The target was a carrier domain-containing protein from an unclassified Devosia, 87 residues as modelled here and possibly one domain of a longer chain. Carrier domains generally hold their cargo on a flexible arm attached to a conserved serine.

Target sequence: MTEAEARRLIVEALHQTARSFNNPVVSARLQAPDGDLELGELELDSLDLVEWSVEIEKRSGAALDTADLAAATRLSDVVKTVMAKAG

The site combined three short helical stretches with the loops beside them. L39, G40 and E41 lay in one helical stretch, S46, L47 and L49 in a second, and T66, A67, L69 and A70 in a third. The loops supplied E38, E43, L44 and D45 on one side and A72 and T73 on the other. Chemically, that made a greasy patch of leucines and alanines with an acidic rim.

The binder was a nanobody, numbered here straight along its chain rather than by an antibody scheme.

Starting sequence: QVQLQESGGGLVQAGGSLRLSCAASGGTRLVREMAWFRQAPGKAREFAAGINTRSGSTDYEDSVKGRFTISRDNAKNTMYLQMNSLKPEDTAVYYCAASKFYIHDPAEQRELFIYWGKGTQVTVSS

Here is the predicted structure of the unmutated complex.
Amino acid sequence: MTEAEARRLIVEALHQTARSFNNPVVSARLQAPDGDLELGELELDSLDLVEWSVEIEKRSGAALDTADLAAATRLSDVVKTVMAKAG
Amino acid sequence: QVQLQESGGGLVQAGGSLRLSCAASGGTRLVREMAWFRQAPGKAREFAAGINTRSGSTDYEDSVKGRFTISRDNAKNTMYLQMNSLKPEDTAVYYCAASKFYIHDPAEQRELFIYWGKGTQVTVSS
């Protein structure tokens, strides 16, 4: 799995959560193929993290839990973790 | 990196009061939840009180409700725990903790708190 493929799956999974991303800076960074951001800027709650982890595993086969997501600082850290666990 | 520093612990007689402080520094802009956990000797570290840094919404463990009050001064990035009517059972090391996420059930989702202070001892004598 390439970095670009992992990022695409992670962002797709994020959009399947109940969270709406109405902040134009956040939206633009998610749409850009190499965009990055700190996870706190997504304003996720603990229920969103559960949904996100489930959707990531469904799409990638990588078994992430909410603790893995909580430990990540940036979107790019999640990408690296998915690549490591899916391989 | 968020850094947390507790203060205000000490020795107090049963029925007394203490006020704990937790000063936060570093990347605090994205902290969404802060909490106090406590660890009695020989026991697991457990949730005592939490506060959402955006809404100010609070949550308390049942055994401290009505006695403890959590609050936050946004300008100082400082959280407080006012502890009244203290009991010997409140004797513990009290830890300040923080998360980048609002946590719906902080008592059951402790793993989502990744920033921790070193703790401050509270001892309540009978």

In the starting model, CDR3 did most of the work. F101 and L112 covered the greasy patch, while Y102, H104 and Q109 gathered around D45 and S46. From CDR1, L30 and R32 reached the E38 to E41 stretch, and R54 in CDR2 paired with E43. Both the structures and the effects on binding described below were calculated by computer; nothing was measured at the bench.

### Candidate 1: I114A

This change trimmed a residue near the end of CDR3, and the modelled interface improved, so I114A was carried into the parent sequence. I114 had rested against the target's A70 and A71; the much smaller A114 only grazed A70. Contact was therefore lost, not gained. One possible reading is that the bulky isoleucine was a poor fit against those small alanines, but the contacts alone don't prove it.

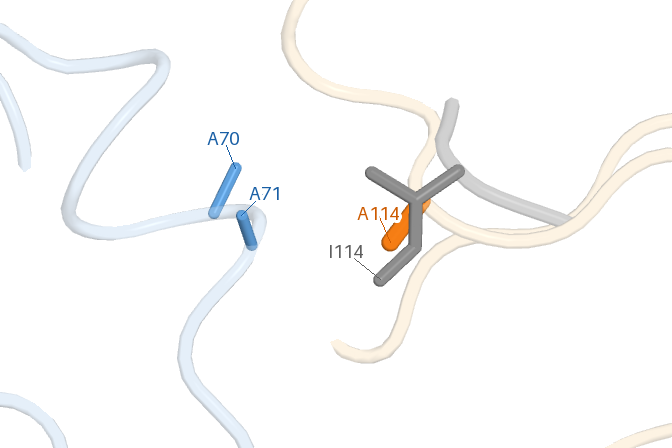
Close-up of I114A in the binder, with target residues A70 and A71; the old side chain is gray, the new one orange and the target blue. Only one of the repeated predictions is pictured each time, with dashes for its possible hydrogen bonds; the text follows the consensus of the predictions, so the two can differ.

### Candidate 2: L30Y

Here a CDR1 leucine became tyrosine, and the prediction hardly moved, so the parent sequence stayed as it was. L30 had lain against the target's E38, G40 and E41, and Y30 covered the same three residues. Both side chains can offer nonpolar surface, which probably explains why the model treated them as interchangeable.

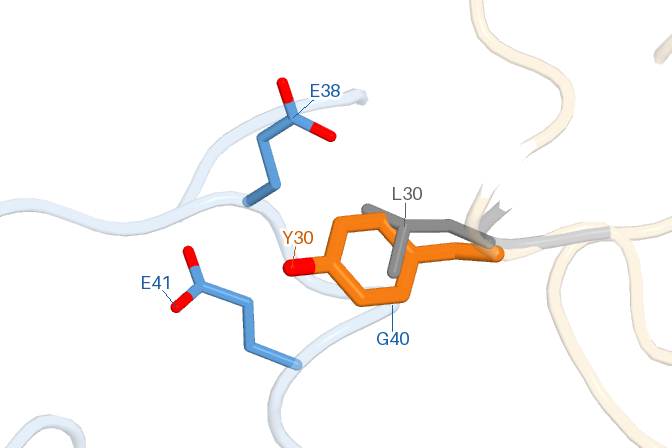
Close-up of L30Y in the binder, with target residues E38, G40 and E41.

### Candidate 3: L112F

Swapping this CDR3 leucine for phenylalanine brought a predicted loss, and the change was dropped. In the parent sequence, L112 sat among the target's S46, L49, T66 and A70. F112 kept the first three but lost A70, and the neighbouring binder residue E111 lost its contact with A67. Both side chains are nonpolar, so size and shape are the likelier problem: the flat, wider ring may not have fitted the space leucine filled.

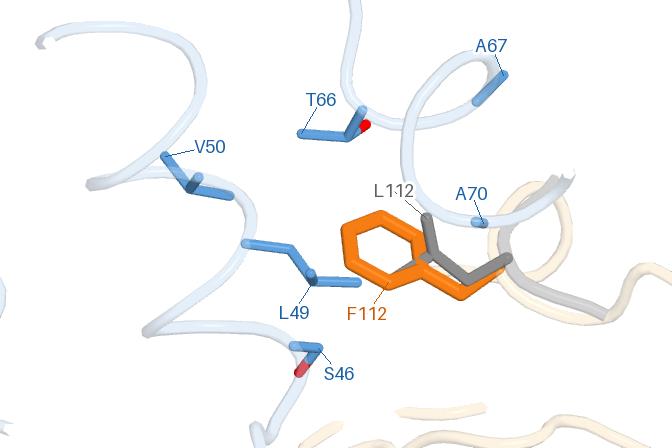
Close-up of L112F in the binder, with target residues S46, L49, V50, T66, A67 and A70.

### Candidate 4: L30R

With arginine at the same CDR1 position, the modelled interaction got weaker, and L30 was kept. On paper the change looked attractive, because R30 formed a salt bridge with the target's E38 and still touched G40 and E41. The contacts don't explain the loss. A plausible inference is that the new charge pair didn't repay the cost of stripping water from a charged side chain.

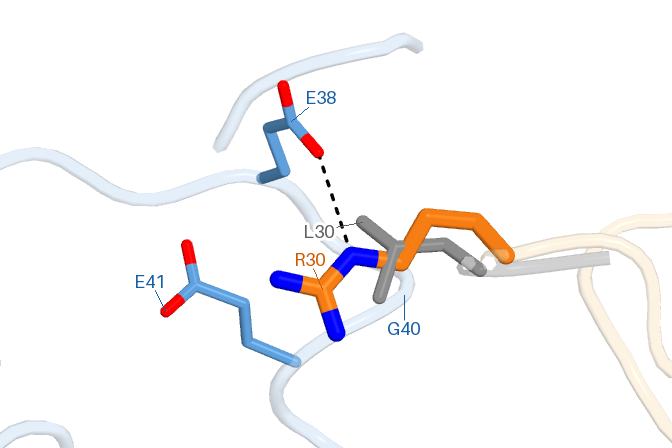
Close-up of L30R in the binder, with target residues E38, G40 and E41.

### Candidate 5: L112D/Y115Q

These two CDR3 changes were made together, and the modelled interface deteriorated sharply; neither was kept. L112 had been in contact with the target's S46, L49, T66 and A70, whereas Y115 had no lasting contact with the target. Afterwards the model couldn't place D112 or Q115 with any confidence. A negative charge suits a greasy pocket badly, which may be part of the story, but the pair was never split, so the loss can't be assigned to either change.

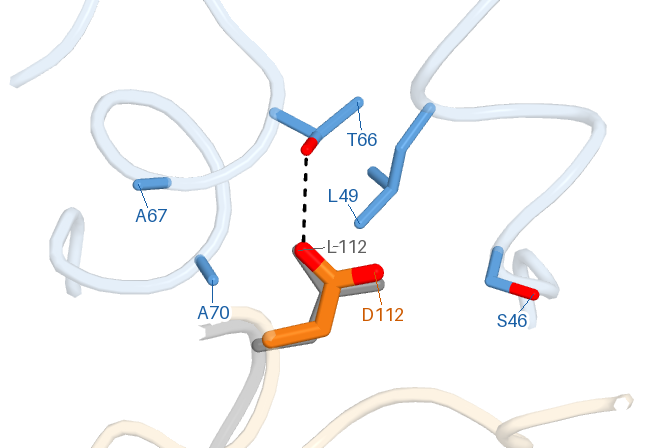
Close-up of L112D in the binder, with target residues S46, L49, T66, A67 and A70.

### Candidate 6: Y102D

Replacing this CDR3 tyrosine with aspartate left the prediction about level, and the parent sequence was unchanged. Y102 had leaned on the target's D45 and shared a backbone-to-backbone hydrogen bond with S46. D102 kept both and added a backbone pairing with L44. An acid beside another acid would normally be expected to repel; the retained backbone bonds, which don't depend on the side chain, may have offset that.

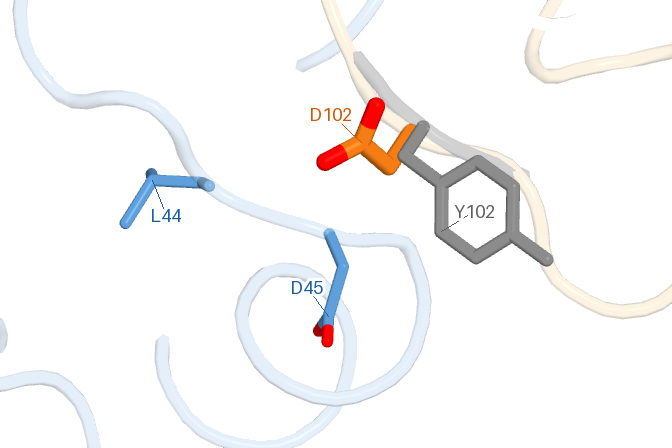
Close-up of Y102D in the binder, with target residues L44 and D45.

### Candidate 7: K100Q

This change exchanged a charged CDR3 side chain for a neutral one, and the result was a predicted gain, so K100Q joined the parent sequence. K100 had made only passing contact with the target's G40 and T73. Q100 settled against G40 and its side chain formed a hydrogen bond to the G40 backbone. A neutral amide can make such a bond without the water-stripping cost of a full charge, which is a reasonable, if unproven, explanation.

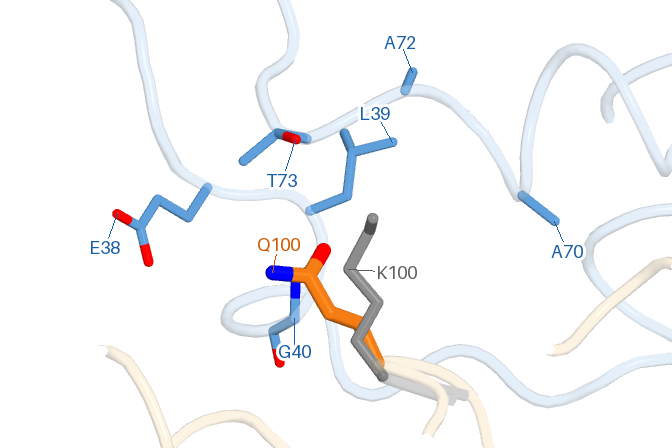
Close-up of K100Q in the binder, with target residues E38, L39, G40, A70, A72 and T73.

### Candidate 8: L112K

Lysine at position 112 made the design much less likely to bind, by the model, and leucine stayed. L112 had been touching the target's S46, T66 and A70. K112 lost S46 but reached L49, held T66 and A70, and even gained a hydrogen bond to T66. Counting contacts would have missed the problem. The likely cost was placing a positive charge in a mostly nonpolar pocket.

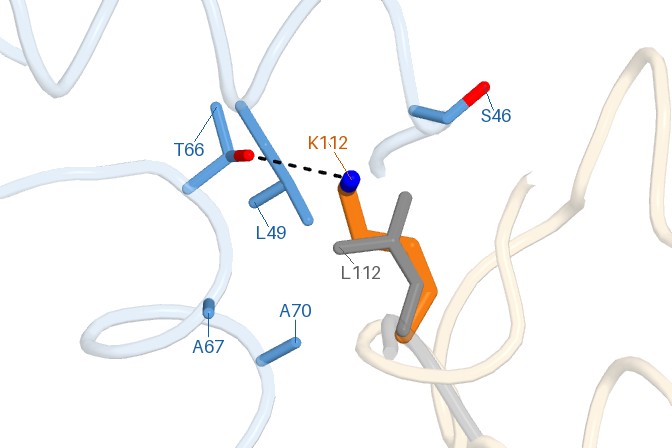
Close-up of L112K in the binder, with target residues S46, L49, T66, A67 and A70.

### Candidate 9: R29H/L112F

This candidate joined a CDR1 change to a CDR3 change, and a predicted loss followed, so both were set aside. R29 had formed a salt bridge with the target's E41; H29 merely brushed E38. F112 touched S46, L49 and T66 but gave up A70. Elsewhere, the binder's Q100 gained contact with L39 and a hydrogen bond to the backbone of A72, which evidently didn't compensate. L112F alone had already scored below an earlier parent sequence, so how much R29H added remains unknown.

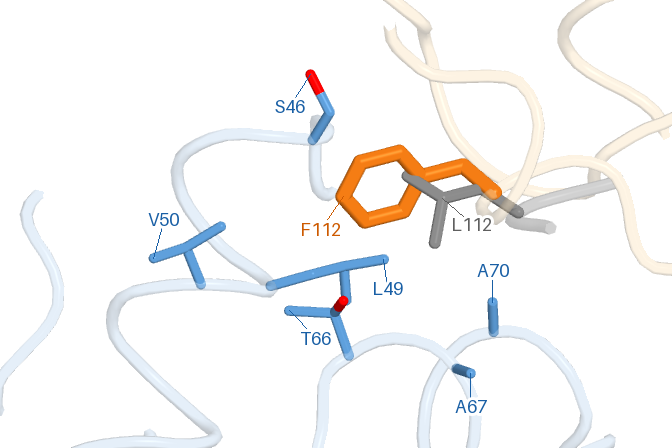
Close-up of L112F in the binder, with target residues S46, L49, V50, T66, A67 and A70.

### Candidate 10: F101Y

Adding a single hydroxyl to this CDR3 phenylalanine weakened the modelled interaction, and F101 was retained. F101 had filled a pocket formed by the target's L39, L44, L49 and A70. Y101 kept only L44 and L49, and the next binder residue, Y102, lost its backbone pairing with L44. The probable reason is polarity: a hydroxyl surrounded by leucines and alanine gives up water and finds little in return.

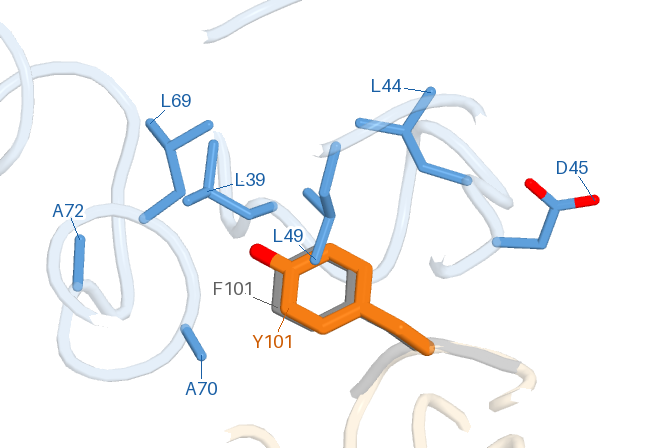
Close-up of F101Y in the binder, with target residues L39, L44, D45, L49, L69, A70 and A72.

### Candidate 11: R54Y

This CDR2 change, arginine to tyrosine, made no real difference to the prediction, and R54 remained. In the parent sequence's model, R54 only skimmed the target's E43, and Y54 had no lasting contact at all. Little was lost because little was there, despite the opposite charges of arginine and glutamate. Charges at an exposed edge often contribute modestly, since water competes for them.

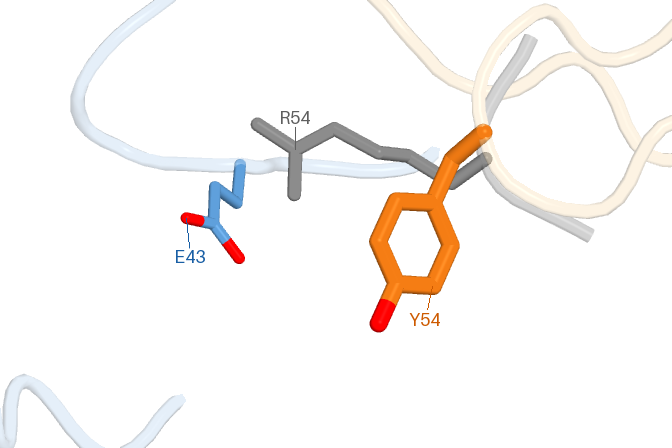
Close-up of R54Y in the binder, with target residue E43.

### Candidate 12: L112A

Cutting L112 back to alanine caused a large predicted loss, and the change was rejected. Leucine had touched the target's S46, T66 and A70; A112 just reached A70. Alanine is nonpolar too, so polarity can't be blamed. The simplest inference is that the shorter side chain left the pocket underfilled.

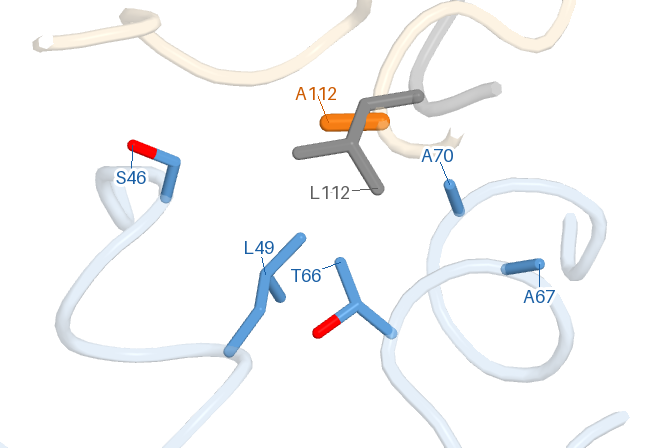
Close-up of L112A in the binder, with target residues S46, L49, T66, A67 and A70.

### Candidate 13: R32A

Removing most of this CDR1 side chain had next to no effect on the prediction, and R32 stayed in the parent sequence. The arginine side chain had formed a hydrogen bond to the backbone of the target's G40, and A32 made no lasting contact. That bond was apparently worth little overall, perhaps because the gain in bonding was balanced by the cost of taking arginine out of water.

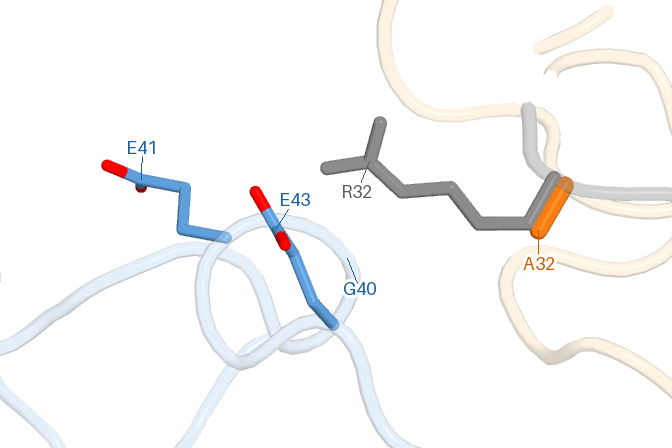
Close-up of R32A in the binder, with target residues G40, E41 and E43.

### Candidate 14: R32Y

Tyrosine at the same position also came out level with the parent sequence, so nothing was carried forward. Y32 preserved the side-chain hydrogen bond to the G40 backbone and added contact with G40 itself. Even with that extra contact, the model saw no advantage. Arginine, alanine and tyrosine all performed alike here, suggesting a tolerant position.

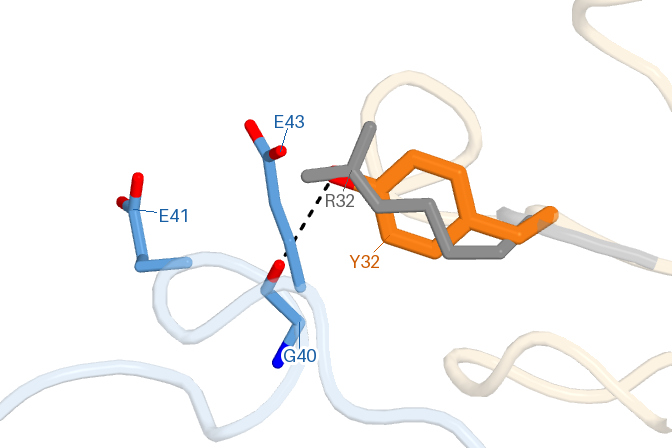
Close-up of R32Y in the binder, with target residues G40, E41 and E43.

### Candidate 15: H104T

Threonine in place of this CDR3 histidine improved the modelled interface, and H104T entered the parent sequence. H104 had formed a hydrogen bond to the target's D45, touched D45 and L47, and used its backbone to bond S46. T104 kept the D45 contact and the backbone bond, added a second hydrogen bond to S46, and gave up L47 and the bond to D45. The binder's R32 also gained contact with E43. The smaller side chain may simply have fitted better, though the mix of gains and losses doesn't settle it.

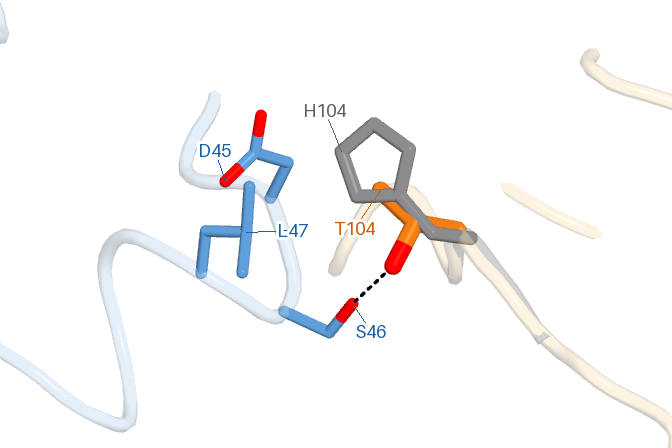
Close-up of H104T in the binder, with target residues D45, S46 and L47.

### Candidate 16: L112M

Methionine at position 112 gave a predicted loss, and leucine was kept once more. L112 had touched the target's S46, L49, T66 and A70, while M112 held on to S46 and L49 only. Methionine is nonpolar and similar in bulk, but longer and more flexible, so it may have filled the pocket less snugly.

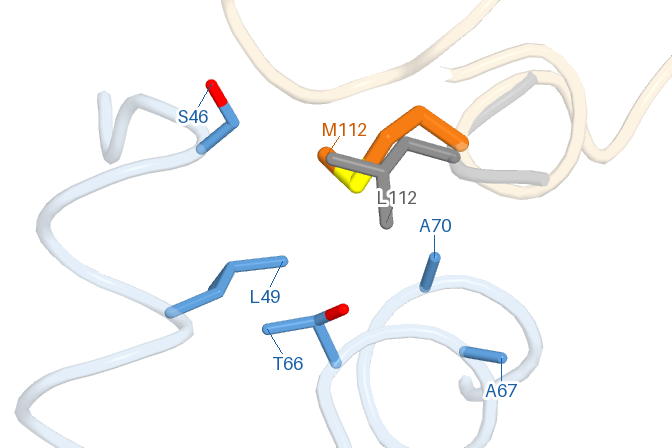
Close-up of L112M in the binder, with target residues S46, L49, T66, A67 and A70.

### Candidate 17: I103L

Exchanging one branched nonpolar side chain for another in CDR3 left the prediction essentially flat, and I103 stayed. Both I103 and L103 met the target only lightly, at S46. Nearby, the binder's T104 picked up L47 while R32 lost E43. With so little contact at stake and nearly identical chemistry, a neutral result was unsurprising.

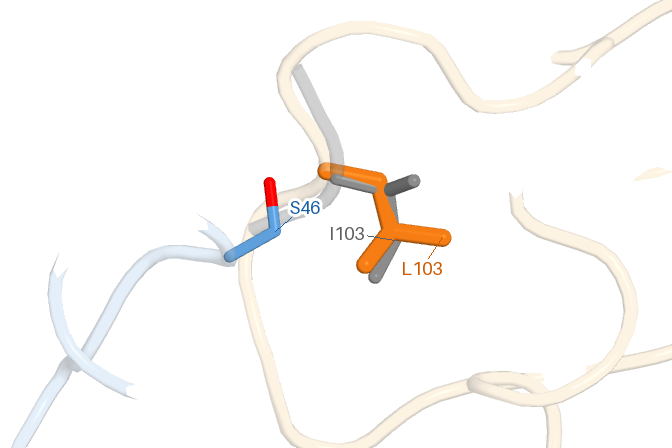
Close-up of I103L in the binder, with target residue S46.

### Candidate 18: Y102F/T104L

Two neighbouring CDR3 changes were tested as a pair, and together they brought a predicted gain, so both passed into the parent sequence. F102 kept everything Y102 had: contact with the target's E43 and D45, and backbone pairing with L44 and S46. L104 retained the D45 contact and its backbone bond to S46 but lost threonine's extra hydrogen bond to S46. R32 also lost E43, and L112 lost L49. The contacts therefore don't account for the gain. Shedding two hydroxyls may have lowered the cost of leaving water, but the pair doesn't show which change mattered.

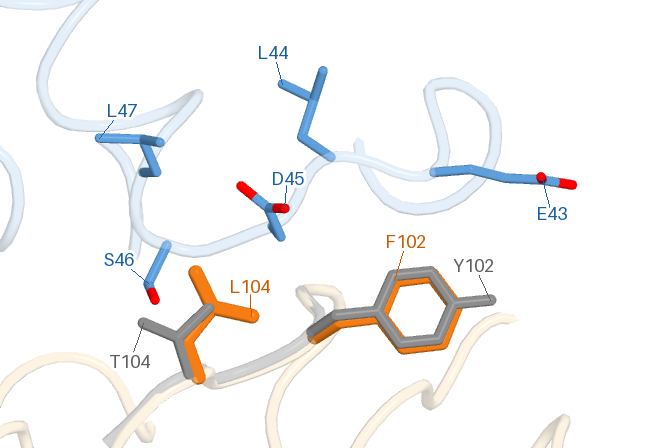
Close-up of Y102F and T104L in the binder, with target residues E43, L44, D45, S46 and L47.

### Candidate 19: L104Y

Putting tyrosine at position 104 made the design less likely to bind, by the model, and L104 was kept. L104 had touched the target's D45 and bonded S46 through its backbone. Y104 kept both, added a hydrogen bond to D45 and contact with L47, and L112 regained L49. More contacts, yet a poorer prediction: the list doesn't explain it. The bulk of the ring may have been a strain at this spot.

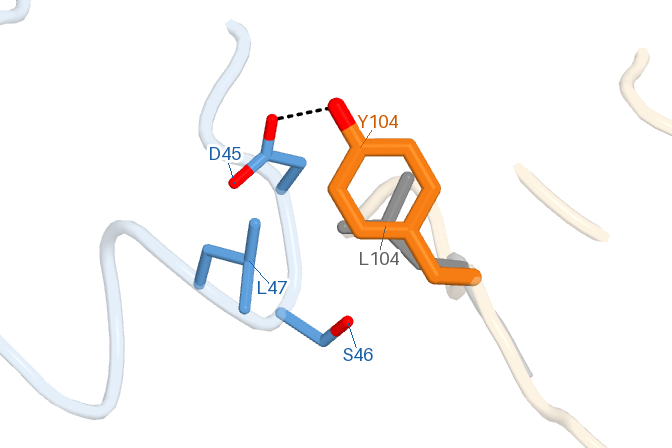
Close-up of L104Y in the binder, with target residues D45, S46 and L47.

### The best design and what this target wants

The best design carried I114A, K100Q, Y102F and H104L, the last reached by way of threonine. Its modelled interface was far stronger than the starting one, and the model was confident in it.

Final sequence: QVQLQESGGGLVQAGGSLRLSCAASGGTRLVREMAWFRQAPGKAREFAAGINTRSGSTDYEDSVKGRFTISRDNAKNTMYLQMNSLKPEDTAVYYCAASQFFILDPAEQRELFAYWGKGTQVTVSS

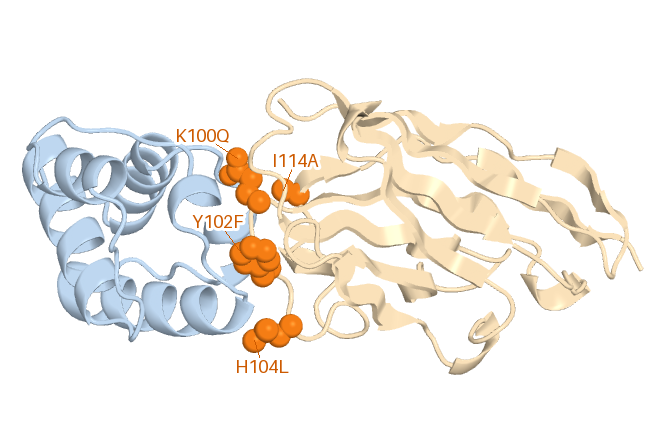
The whole final complex, with the target pale blue, the binder pale orange and the side chains that differ from the start shown as orange spheres.

The predictions favored a CDR3 built around two nonpolar anchors. Position 112 wanted leucine specifically, against S46, T66 and A70: alanine and lysine cost a great deal, while phenylalanine and methionine cost less but still lost. Aspartate was tried only alongside Y115Q, so its own cost is unknown. Position 101 wanted phenylalanine among L39, L44, L49 and A70, without a hydroxyl.

Around those anchors, a neutral glutamine at 100 suited G40 better than lysine, and a small alanine at 114 suited the A70 side better than isoleucine. At 104, threonine beat histidine and tyrosine fell behind leucine, so the model seemed to disfavor rings there. Leucine's advantage over threonine is less certain, because it arrived together with Y102F. At 102, the backbone pairing with L44 and S46 was the constant feature, and aspartate did no better than tyrosine. Q109 bonded S46 in the final model but was never varied.

The rim was more forgiving. Positions 32 and 54 tolerated every change tried, and 30 accepted leucine or tyrosine but not arginine, despite its salt bridge with E38. For this target, the predictions favored filling the greasy patch snugly over collecting extra charges and hydrogen bonds, and they advised against putting charge, or too little bulk, at position 112.